# A Tryptophan, a Histidine and an Acidic Loop: Recognition on a PD-(D/E)XK Domain

The target has only one tryptophan. It lies in a loop close to the end of the chain, just before a short helical stretch, and it helps form the surface studied here. The protein is a PD(D/E)XK endonuclease domain-containing protein from a Vulcanimicrobiota bacterium, and the sequence shown may be one domain of it. The PD-(D/E)XK fold is best known from enzymes that cut DNA.

The binder is a minibinder of 93 residues. Its structures and the verdicts on its binding are all computed; nothing here has been measured.

Target sequence: MISLGVERNQTPETRAPKRNTKLKGDVSELRVAAALIETGYAVSKPFGENQRYDLVIDDGENLARVQVKTGRLRNGVVLFNCSSTHGHRGRPARPYRGEVEYIAVYCPDTGKVYFVPEAHFTNSYGSLRVLPTKNNVAKTVRWASAFELA

Starting binder sequence: MNEEKLEKSIEILEEFGKENGYEVKVYKDEDNNEAYIKLFDKKDKKKADYALQAFVGDGYFGEPEIHFKPNVSKEIRKKAREYFEEVKEIVNS

Computed backbone of the complex, before any changes:
């Protein structure tokens, strides 16, 4: 008599999991926090959950606010959302300008954490080039390697 | 911002590195005359992690900035900021 085989556990990726914004954000936050701690930052998470930043870090001199984002690799570029709104209809995306000092991006596709000063990204999206374009050097290219935390 | 100002700014940060024991890696974007500069402590045997980073350029997000990782001493931070003020003067001239 056969024992119950597993029905779908061997192919948890028979279809890529749908993006779960909460799960993805929790993973990114943990990955970023670990990387920051390894670098030597003291890392705190604010009480209240309504803040426009996810973490506070202490570099030994200053406290800084950090927003965590999940990046995705598309066409040689790590893309991440630089706004507090995901493009809801009737509501404009709003950059994090002036509300955080850093954006920390975990990109599952590269396995890297990118640590980006907020002042460098005022658009609704940030992009970090990983692979050269087929064309010549593109203007205003931000190379991902320049922002790798480690 | 032009190529001459960019190169002069990089030279200033390279001088800081030579005088204070940092190896400098420059990520230059010549089309936009801007650079991202990482400074690695020569005593860090792995050199996998930079100690401080500078951004040099102009334009919307090109304001010069300098950032330190936690293990950089107050003395080094002060010296780096002094060199960086010279960079800011060049960029804004």

The tryptophan is Trp143. Around it the site mixes aromatic residues (Tyr41, Tyr102, Phe115, Phe147), acids (Glu38, Asp59, Glu61), arginines (Arg129, Arg142) and a histidine, His120. Each mutant below is built on the incumbent, the best design so far. The first incumbent is the starting design, for which the model finds no placement it trusts.

## The binder's loops against Glu38 and Ala119

The first mutant carries three mutations in binder loops: alanine 48 to lysine, aspartate 49 to phenylalanine, and phenylalanine 61 to tyrosine. Together they are predicted to be helpful, and the mutant becomes the incumbent. A trusted placement now appears. Phe49 packs against the target's Glu38, Thr39 and Ala150, while Lys48 only grazes Ala150. Tyr61 rests on Pro95, Arg97 and Ala119 and hydrogen-bonds to Arg97, a bond that probably depends on the hydroxyl phenylalanine lacks. With no earlier contacts to compare, the benefit cannot be divided among the three.

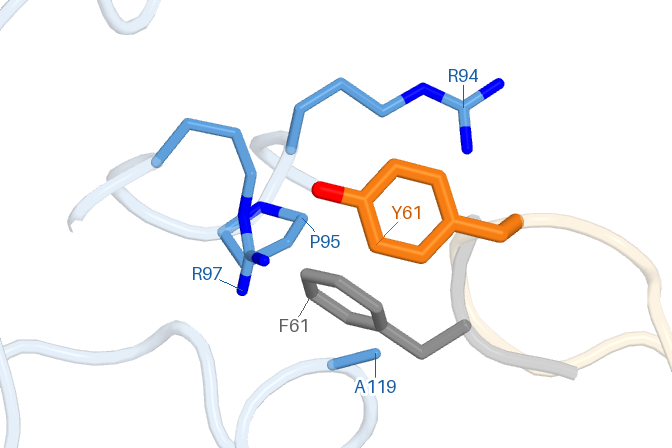
Phenylalanine 61 to tyrosine, with the old binder laid onto the new pose, beside the target's Arg94, Pro95, Arg97 and Ala119; the old side chain is gray, the new one orange and the target's residues blue. Only one of the repeated predictions is pictured each time, with dashes for its possible hydrogen bonds; some don't hold up in repeat predictions, and the text doesn't count them.

The next mutant changes two residues of the binder's third strand: glutamine 53 to histidine and phenylalanine 55 to tyrosine. The pair is predicted to boost binding, and both mutations are carried forward. The contacts do not show why. Residue 55 packs on the target's His120 before and after, and His53 has no steady partner where Gln53 had a slight touch on Ala146. Elsewhere, binder residues Tyr60, Tyr61 and His67 even lose contacts with Thr122, Ala119 and Tyr102.

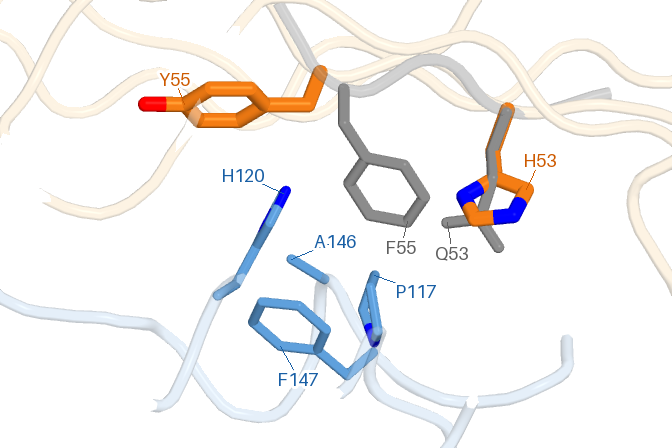
Phenylalanine 55 to tyrosine and glutamine 53 to histidine, near the target's Pro117, His120, Ala146 and Phe147.

## The Thr39–Tyr41 corner and the acidic loop

Here aspartate 29 on strand 1 becomes glutamate, and lysine 69 in a loop becomes aspartate. The mutant is predicted to be very harmful, and the incumbent stays. In the incumbent, Asp29 lightly touches Thr140 and Val141, while Lys69 packs on Thr39 and Tyr41 and hydrogen-bonds to Thr39 and to the backbone of Leu149. The mutant has no trusted placement. Aspartate is shorter than lysine and opposite in charge, so it may be unable to replace those contacts, but the two mutations are not separated.

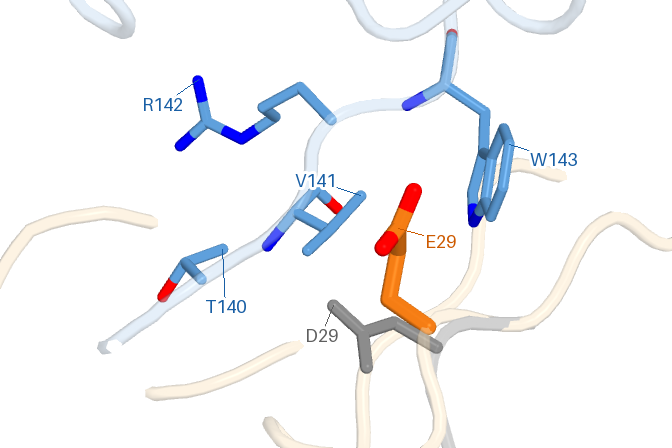
Aspartate 29 to glutamate, with the variant laid onto the earlier design's pose, near the target's Thr140, Val141, Arg142 and Trp143.

Lysine 69 changes again, now to isoleucine, together with arginine 77 to tyrosine on helix 2. This combination is predicted to diminish binding greatly, so neither mutation is kept. Arg77 normally forms a salt bridge with the target's Glu61 and hydrogen-bonds to the backbone of Asp59. Tyrosine has no positive charge to offer Glu61, a likely part of the loss, though isoleucine also gives up lysine's polar contacts. No reliable pose remains.

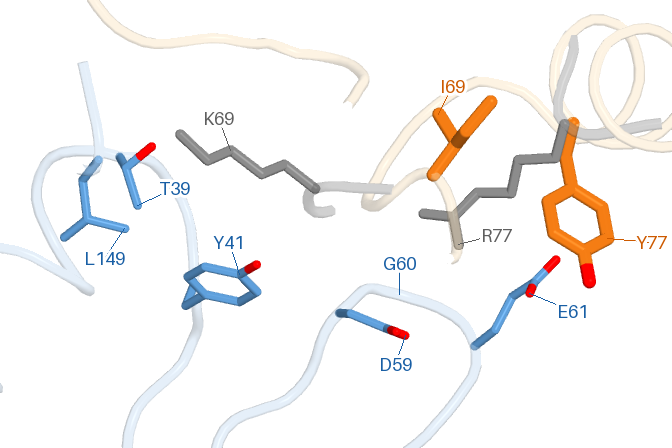
Lysine 69 to isoleucine and arginine 77 to tyrosine, with the variant laid onto the earlier design's pose, near the target's Thr39, Tyr41, Asp59, Gly60, Glu61 and Leu149.

Three mutations come next: phenylalanine 40 to valine on strand 2, glutamate 63 to leucine in a loop, and arginine 77 to phenylalanine. They are predicted to be severely harmful as a set, and the incumbent is unchanged. Phe40 had packed on Ala150, Glu63 had no steady contact, and Arg77 had its salt bridge with Glu61. Again the placement is lost. Phenylalanine, like tyrosine, cannot pair with an acid, which may contribute.

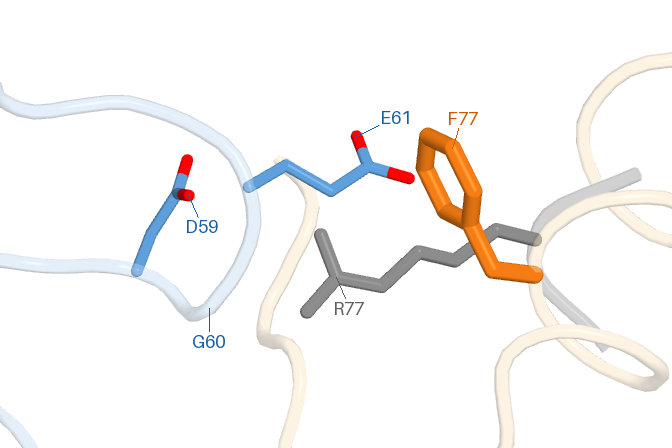
Arginine 77 to phenylalanine, with the variant laid onto the earlier design's pose, near the target's Asp59, Gly60 and Glu61.

Glutamate 63 to asparagine and lysine 69 to arginine form the next mutant. It is predicted to be harmless, with binding about level, and the incumbent is retained. Residue 63 has no steady contact in either form. Arg69 keeps the packing on Thr39 and Tyr41 and the hydrogen bond to Leu149's backbone, losing only the one to Thr39. Keeping the positive charge and most of the contacts plausibly explains the small effect.

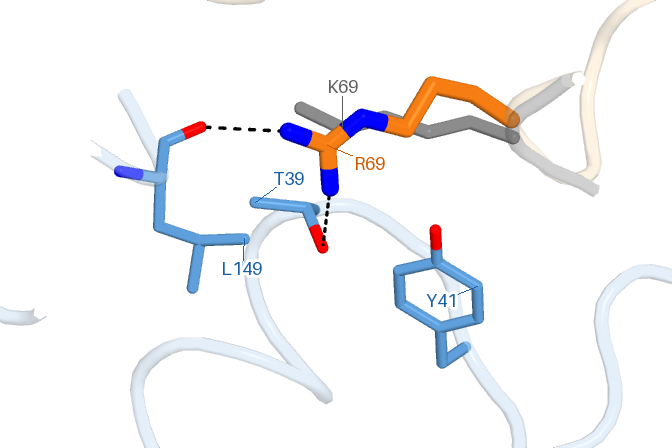
Lysine 69 to arginine, near the target's Thr39, Tyr41 and Leu149.

## The cleft between His120 and Phe147

This mutant combines serine 9 to glycine on helix 1, tyrosine 36 to phenylalanine on strand 2, and lysine 69 to glutamine. It is predicted to boost binding strongly and becomes the incumbent with all three mutations. Position 9 has no steady contact. Phe36 gives up tyrosine's hydrogen bond to His120 but still packs on His120 and Phe147 and adds Arg142. Gln69 stays against Thr39 and Tyr41 and hydrogen-bonds to Tyr41. A more hydrophobic ring may suit residue 36, though its share of the gain is unknown.

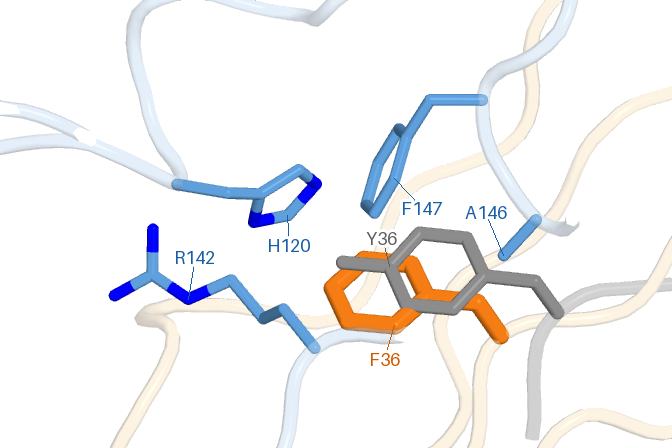
Tyrosine 36 to phenylalanine, near the target's His120, Arg142, Ala146 and Phe147.

Lysine 38 on strand 2 becomes asparagine, lysine 48 becomes methionine, and tyrosine 50, in the same loop as residue 48, becomes tryptophan. The result is predicted to be very harmful, and the incumbent stands. The binder shifts on the target. Lys38 had hydrogen-bonded to the backbones of Ser145 and Glu148; Asn38 reaches only that of Ala146. Lys48 loses its salt bridge with Glu38, which uncharged methionine cannot make. Trp50 moves from Leu149 to Phe115. Any of the three could be responsible.

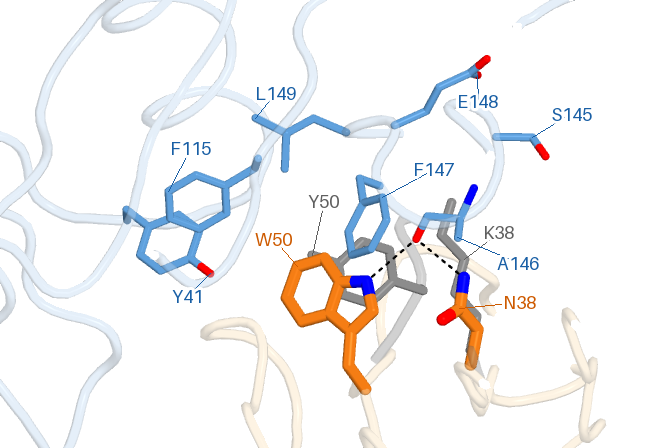
Lysine 38 to asparagine and tyrosine 50 to tryptophan, near the target's Tyr41, Phe115, Ser145, Ala146, Phe147, Glu148 and Leu149.

Tyrosine 27 on strand 1 now becomes serine, and histidine 53 becomes tryptophan. Binding is predicted to fall sharply, and the mutant is dropped. In the incumbent, Tyr27 packs on Trp143, Ser145 and Ala146, while His53 packs on Phe147 and hydrogen-bonds to Ala146's backbone. No dependable pose survives to show what replaces them. Serine is probably too small to cover what tyrosine covers, but the histidine change may matter as much.

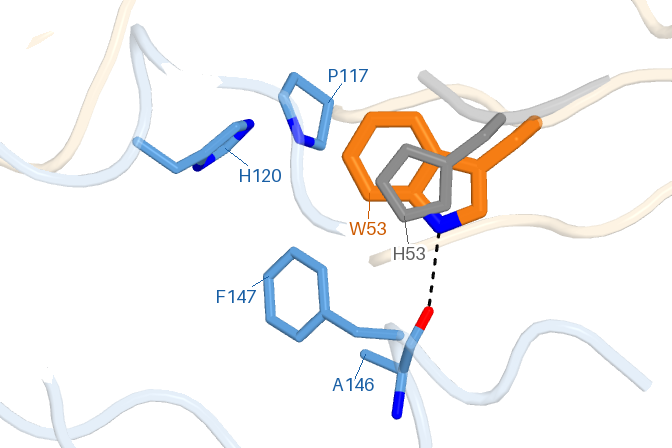
Histidine 53 to tryptophan, near the target's Pro117, His120, Ala146 and Phe147.

Glutamate 65 on strand 4 becomes leucine, and arginine 81 on helix 2 becomes asparagine. The pair is predicted to be strongly harmful, leaving the incumbent in place. Leu65 still packs on His120, as Glu65 did. Arg81, however, loses its salt bridge with the target's Glu61, and asparagine has no charge to restore it. That is a plausible cause, but not an isolated one: His67 also loses its hydrogen bond to Tyr102.

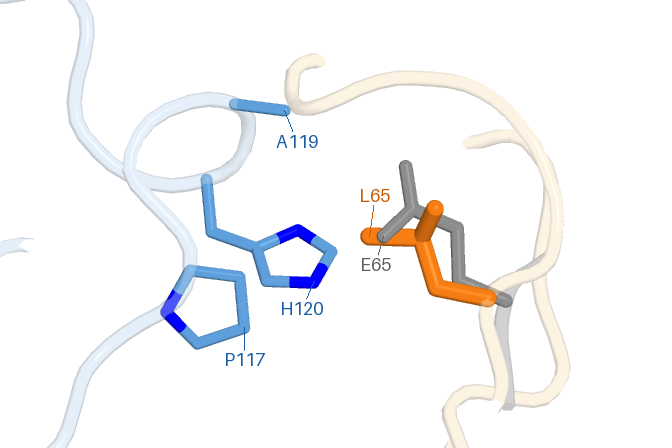
Glutamate 65 to leucine, near the target's Pro117, Ala119 and His120.

## From the Gly40 turn to the Trp143 loop

Three mutations follow: phenylalanine 49 to glycine, histidine 67 to asparagine on strand 4, and proline 70 to serine in a loop. Together they are predicted to diminish binding greatly, and none is kept. Phe49 packs on Glu38, Thr39 and Ala150; His67 packs on Tyr102 and Pro117 and hydrogen-bonds to Tyr102; Pro70 packs on Gly40, Tyr41 and Asp59. Without a trusted pose, blame cannot be divided, although glycine has no side chain to fill phenylalanine's place.

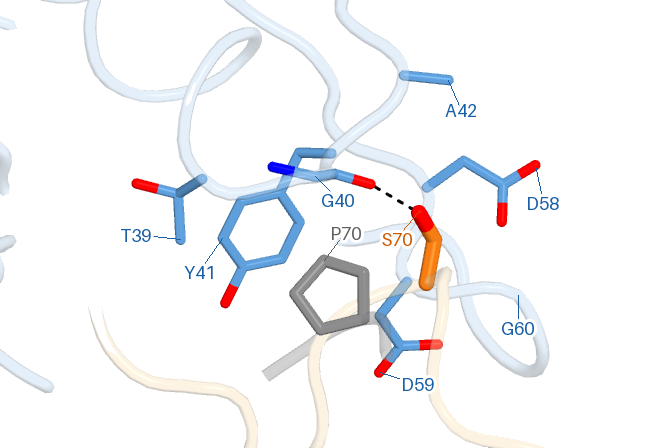
Proline 70 to serine, near the target's Thr39, Gly40, Tyr41, Ala42, Asp58, Asp59 and Gly60.

The next mutant has aspartate 29 to phenylalanine, phenylalanine 36 to glycine, and tyrosine 55 to tryptophan. It is predicted to be very harmful, so the incumbent remains. Phe29 packs on Arg142 but loses aspartate's hydrogen bond to Val141's backbone. Gly36 touches nothing steadily, as expected of a residue with no side chain, leaving His120, Arg142 and Phe147 without that partner. Trp55 leaves His120 for Pro117 and Phe147.

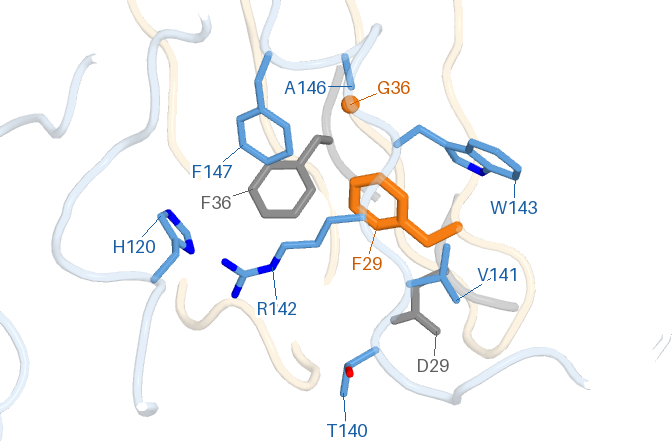
Aspartate 29 to phenylalanine and phenylalanine 36 to glycine, near the target's His120, Thr140, Val141, Arg142, Trp143, Ala146 and Phe147.

Tyrosine 27 to serine returns, this time with glutamate 63 to asparagine. Binding is again predicted to drop sharply, and the mutant is not adopted. Tyr27's packing on Trp143, Ser145 and Ala146 has no visible replacement, because the placement is lost. Glu63 only brushes His120, and the same asparagine was harmless in an earlier background. Suspicion therefore falls on the loss of tyrosine's broad ring, without proof.

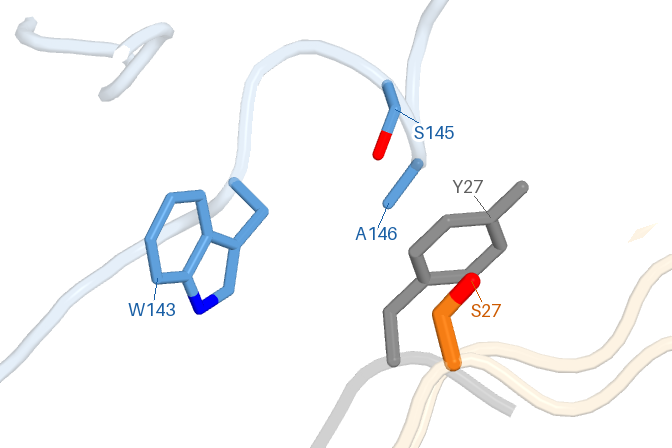
Tyrosine 27 to serine, near the target's Trp143, Ser145 and Ala146.

Phenylalanine 36 to leucine, phenylalanine 49 to tryptophan and histidine 53 to phenylalanine make up another mutant. It is predicted to be severely harmful, and the incumbent holds. Trp49 keeps all of Phe49's contacts and adds Leu149, so its contacts alone do not account for the drop. Leu36 loses His120 and Arg142 while gaining Ala146. Phe53 turns to Pro117 and cannot supply histidine's side-chain hydrogen bond to Ala146's backbone, which may be part of the cost.

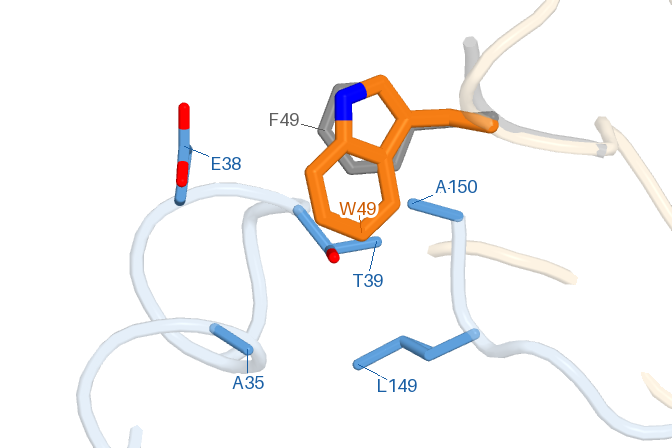
Phenylalanine 49 to tryptophan, near the target's Ala35, Glu38, Thr39, Leu149 and Ala150.

Histidine 53 to alanine is paired with tyrosine 55 to tryptophan. The combination is predicted to be strongly harmful, and both mutations are discarded. The incumbent's contacts at stake are His53 with Ala146 and Phe147, and Tyr55 with His120. Alanine's small side chain cannot hydrogen-bond, a possible reason for the loss. The mutant has no trusted pose, so tryptophan 55 cannot be judged separately.

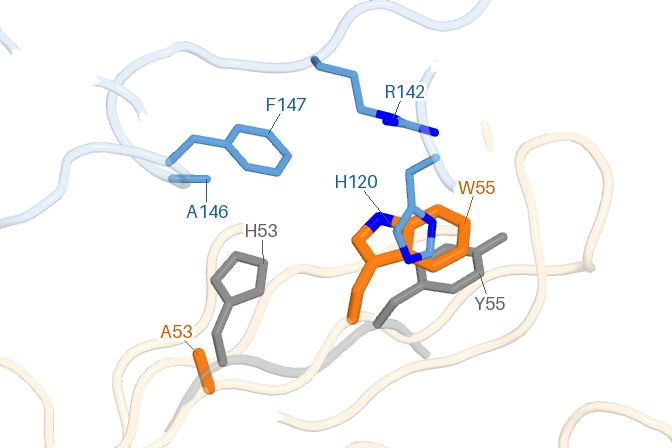
Tyrosine 55 to tryptophan and histidine 53 to alanine, near the target's His120, Arg142, Ala146 and Phe147.

Histidine 53 now becomes leucine while glutamine 69 becomes tyrosine. This too is predicted to diminish binding greatly, and the incumbent stays. Leu53 has no steady contact, and its hydrocarbon side chain cannot replace histidine's hydrogen bond. Tyr69 still packs on Thr39 but exchanges Tyr41 for Leu149. Lys48 also loses its salt bridge with Glu38, so the damage cannot be pinned to one position.

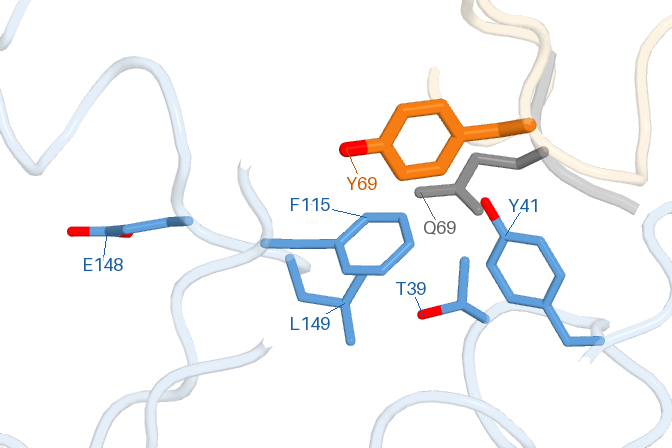
Glutamine 69 to tyrosine, near the target's Thr39, Tyr41, Phe115, Glu148 and Leu149.

## The Arg129–Arg142 edge

Aspartate 29 to glutamate is tried again, now with phenylalanine 40 to tyrosine. The mutant is predicted to be helpful and becomes the incumbent with both mutations. Glu29 forms a salt bridge with Arg129, packs on Arg142 and hydrogen-bonds to Trp143's backbone, replacing aspartate's contacts with Thr140 and Val141. Tyr40, where phenylalanine had no steady partner, packs on Ala150 and hydrogen-bonds to its backbone. Glutamate's extra length may help it meet Arg129. These gains come despite Tyr27 losing its contact with Trp143.

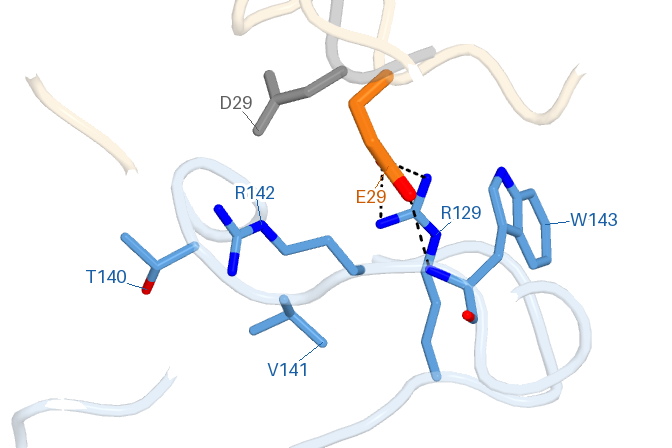
Aspartate 29 to glutamate, near the target's Arg129, Thr140, Val141, Arg142 and Trp143.

The next mutant changes asparagine 32, in a loop, to leucine and phenylalanine 84, on helix 2, to leucine. It is predicted to boost binding and replaces the incumbent, carrying both mutations. Asn32 had packed on Lys139 and hydrogen-bonded to its backbone; Leu32 instead packs on Thr140 and Arg142. Its hydrophobic side chain may favor that packing over the lost polar contact. Residue 84 has no steady target contact in either form, so any contribution from it is not visible at the interface.

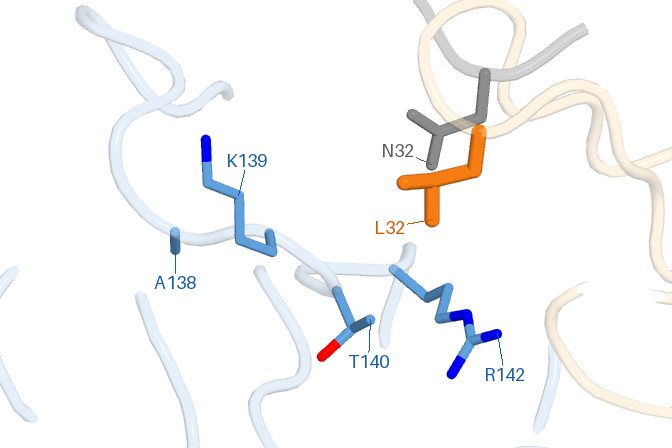
Asparagine 32 to leucine, near the target's Ala138, Lys139, Thr140 and Arg142.

## The complete interface

The best design overall is this latest incumbent. It is predicted to bind far better than the starting design, and its modelled placement is a confident one.

Final binder sequence: MNEEKLEKGIEILEEFGKENGYEVKVYKEEDLNEAFIKLYDKKDKKKKFYALHAYVGDGYYGEPEIHFQPNVSKEIRKKAREYLEEVKEIVNS

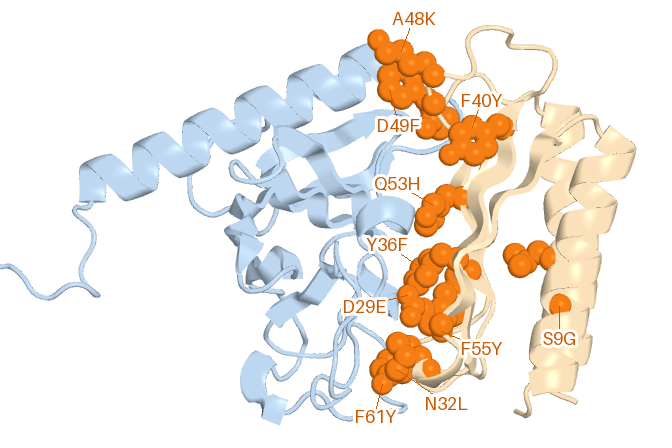
The whole final complex, with the target in pale blue, the binder in pale orange, and the side chains that differ from the start shown as orange spheres.

## What this target wants from a binder

The predictions favor a binder that matches charge at the rim and places aromatic residues in the middle. Toward the target's Asp59 and Glu61, they favor arginine at binder positions 77 and 81; every mutant that gives up one of these charges does much worse, though always alongside other mutations. Lysine 48 plays a similar part opposite Glu38. At the opposite charge, glutamate 29 suits Arg129, but its failure in an earlier combination shows that its partners matter.

In the center, an aromatic residue at 36 is favored against His120 and Phe147, with phenylalanine in the best design; glycine and leucine both appear in poor combinations. Histidine 53 is best kept, since tryptophan, alanine, phenylalanine and leucine all accompany large losses. Tyrosine 55 is preferred to tryptophan, and tyrosine 27 to serine, with the same caution about shared changes.

Around Thr39 and Tyr41, position 69 favors a polar side chain long enough to reach: lysine, arginine and glutamine are tolerated or better, while aspartate, isoleucine and tyrosine occur only in failures. Phenylalanine 49 fits beside Glu38 and Thr39, and proline 70 is worth keeping beside Tyr41. Near the end of the chain, tyrosine 40 suits Ala150, lysine 38 suits the nearby backbone, and leucine 32 suits Thr140 and Arg142.

The changes to avoid are those that remove a charge facing an opposite charge, shrink a packed aromatic residue to serine or glycine, or replace histidine 53. Most of these lessons come from combined mutations, so they are best treated as strong hints and tested one at a time.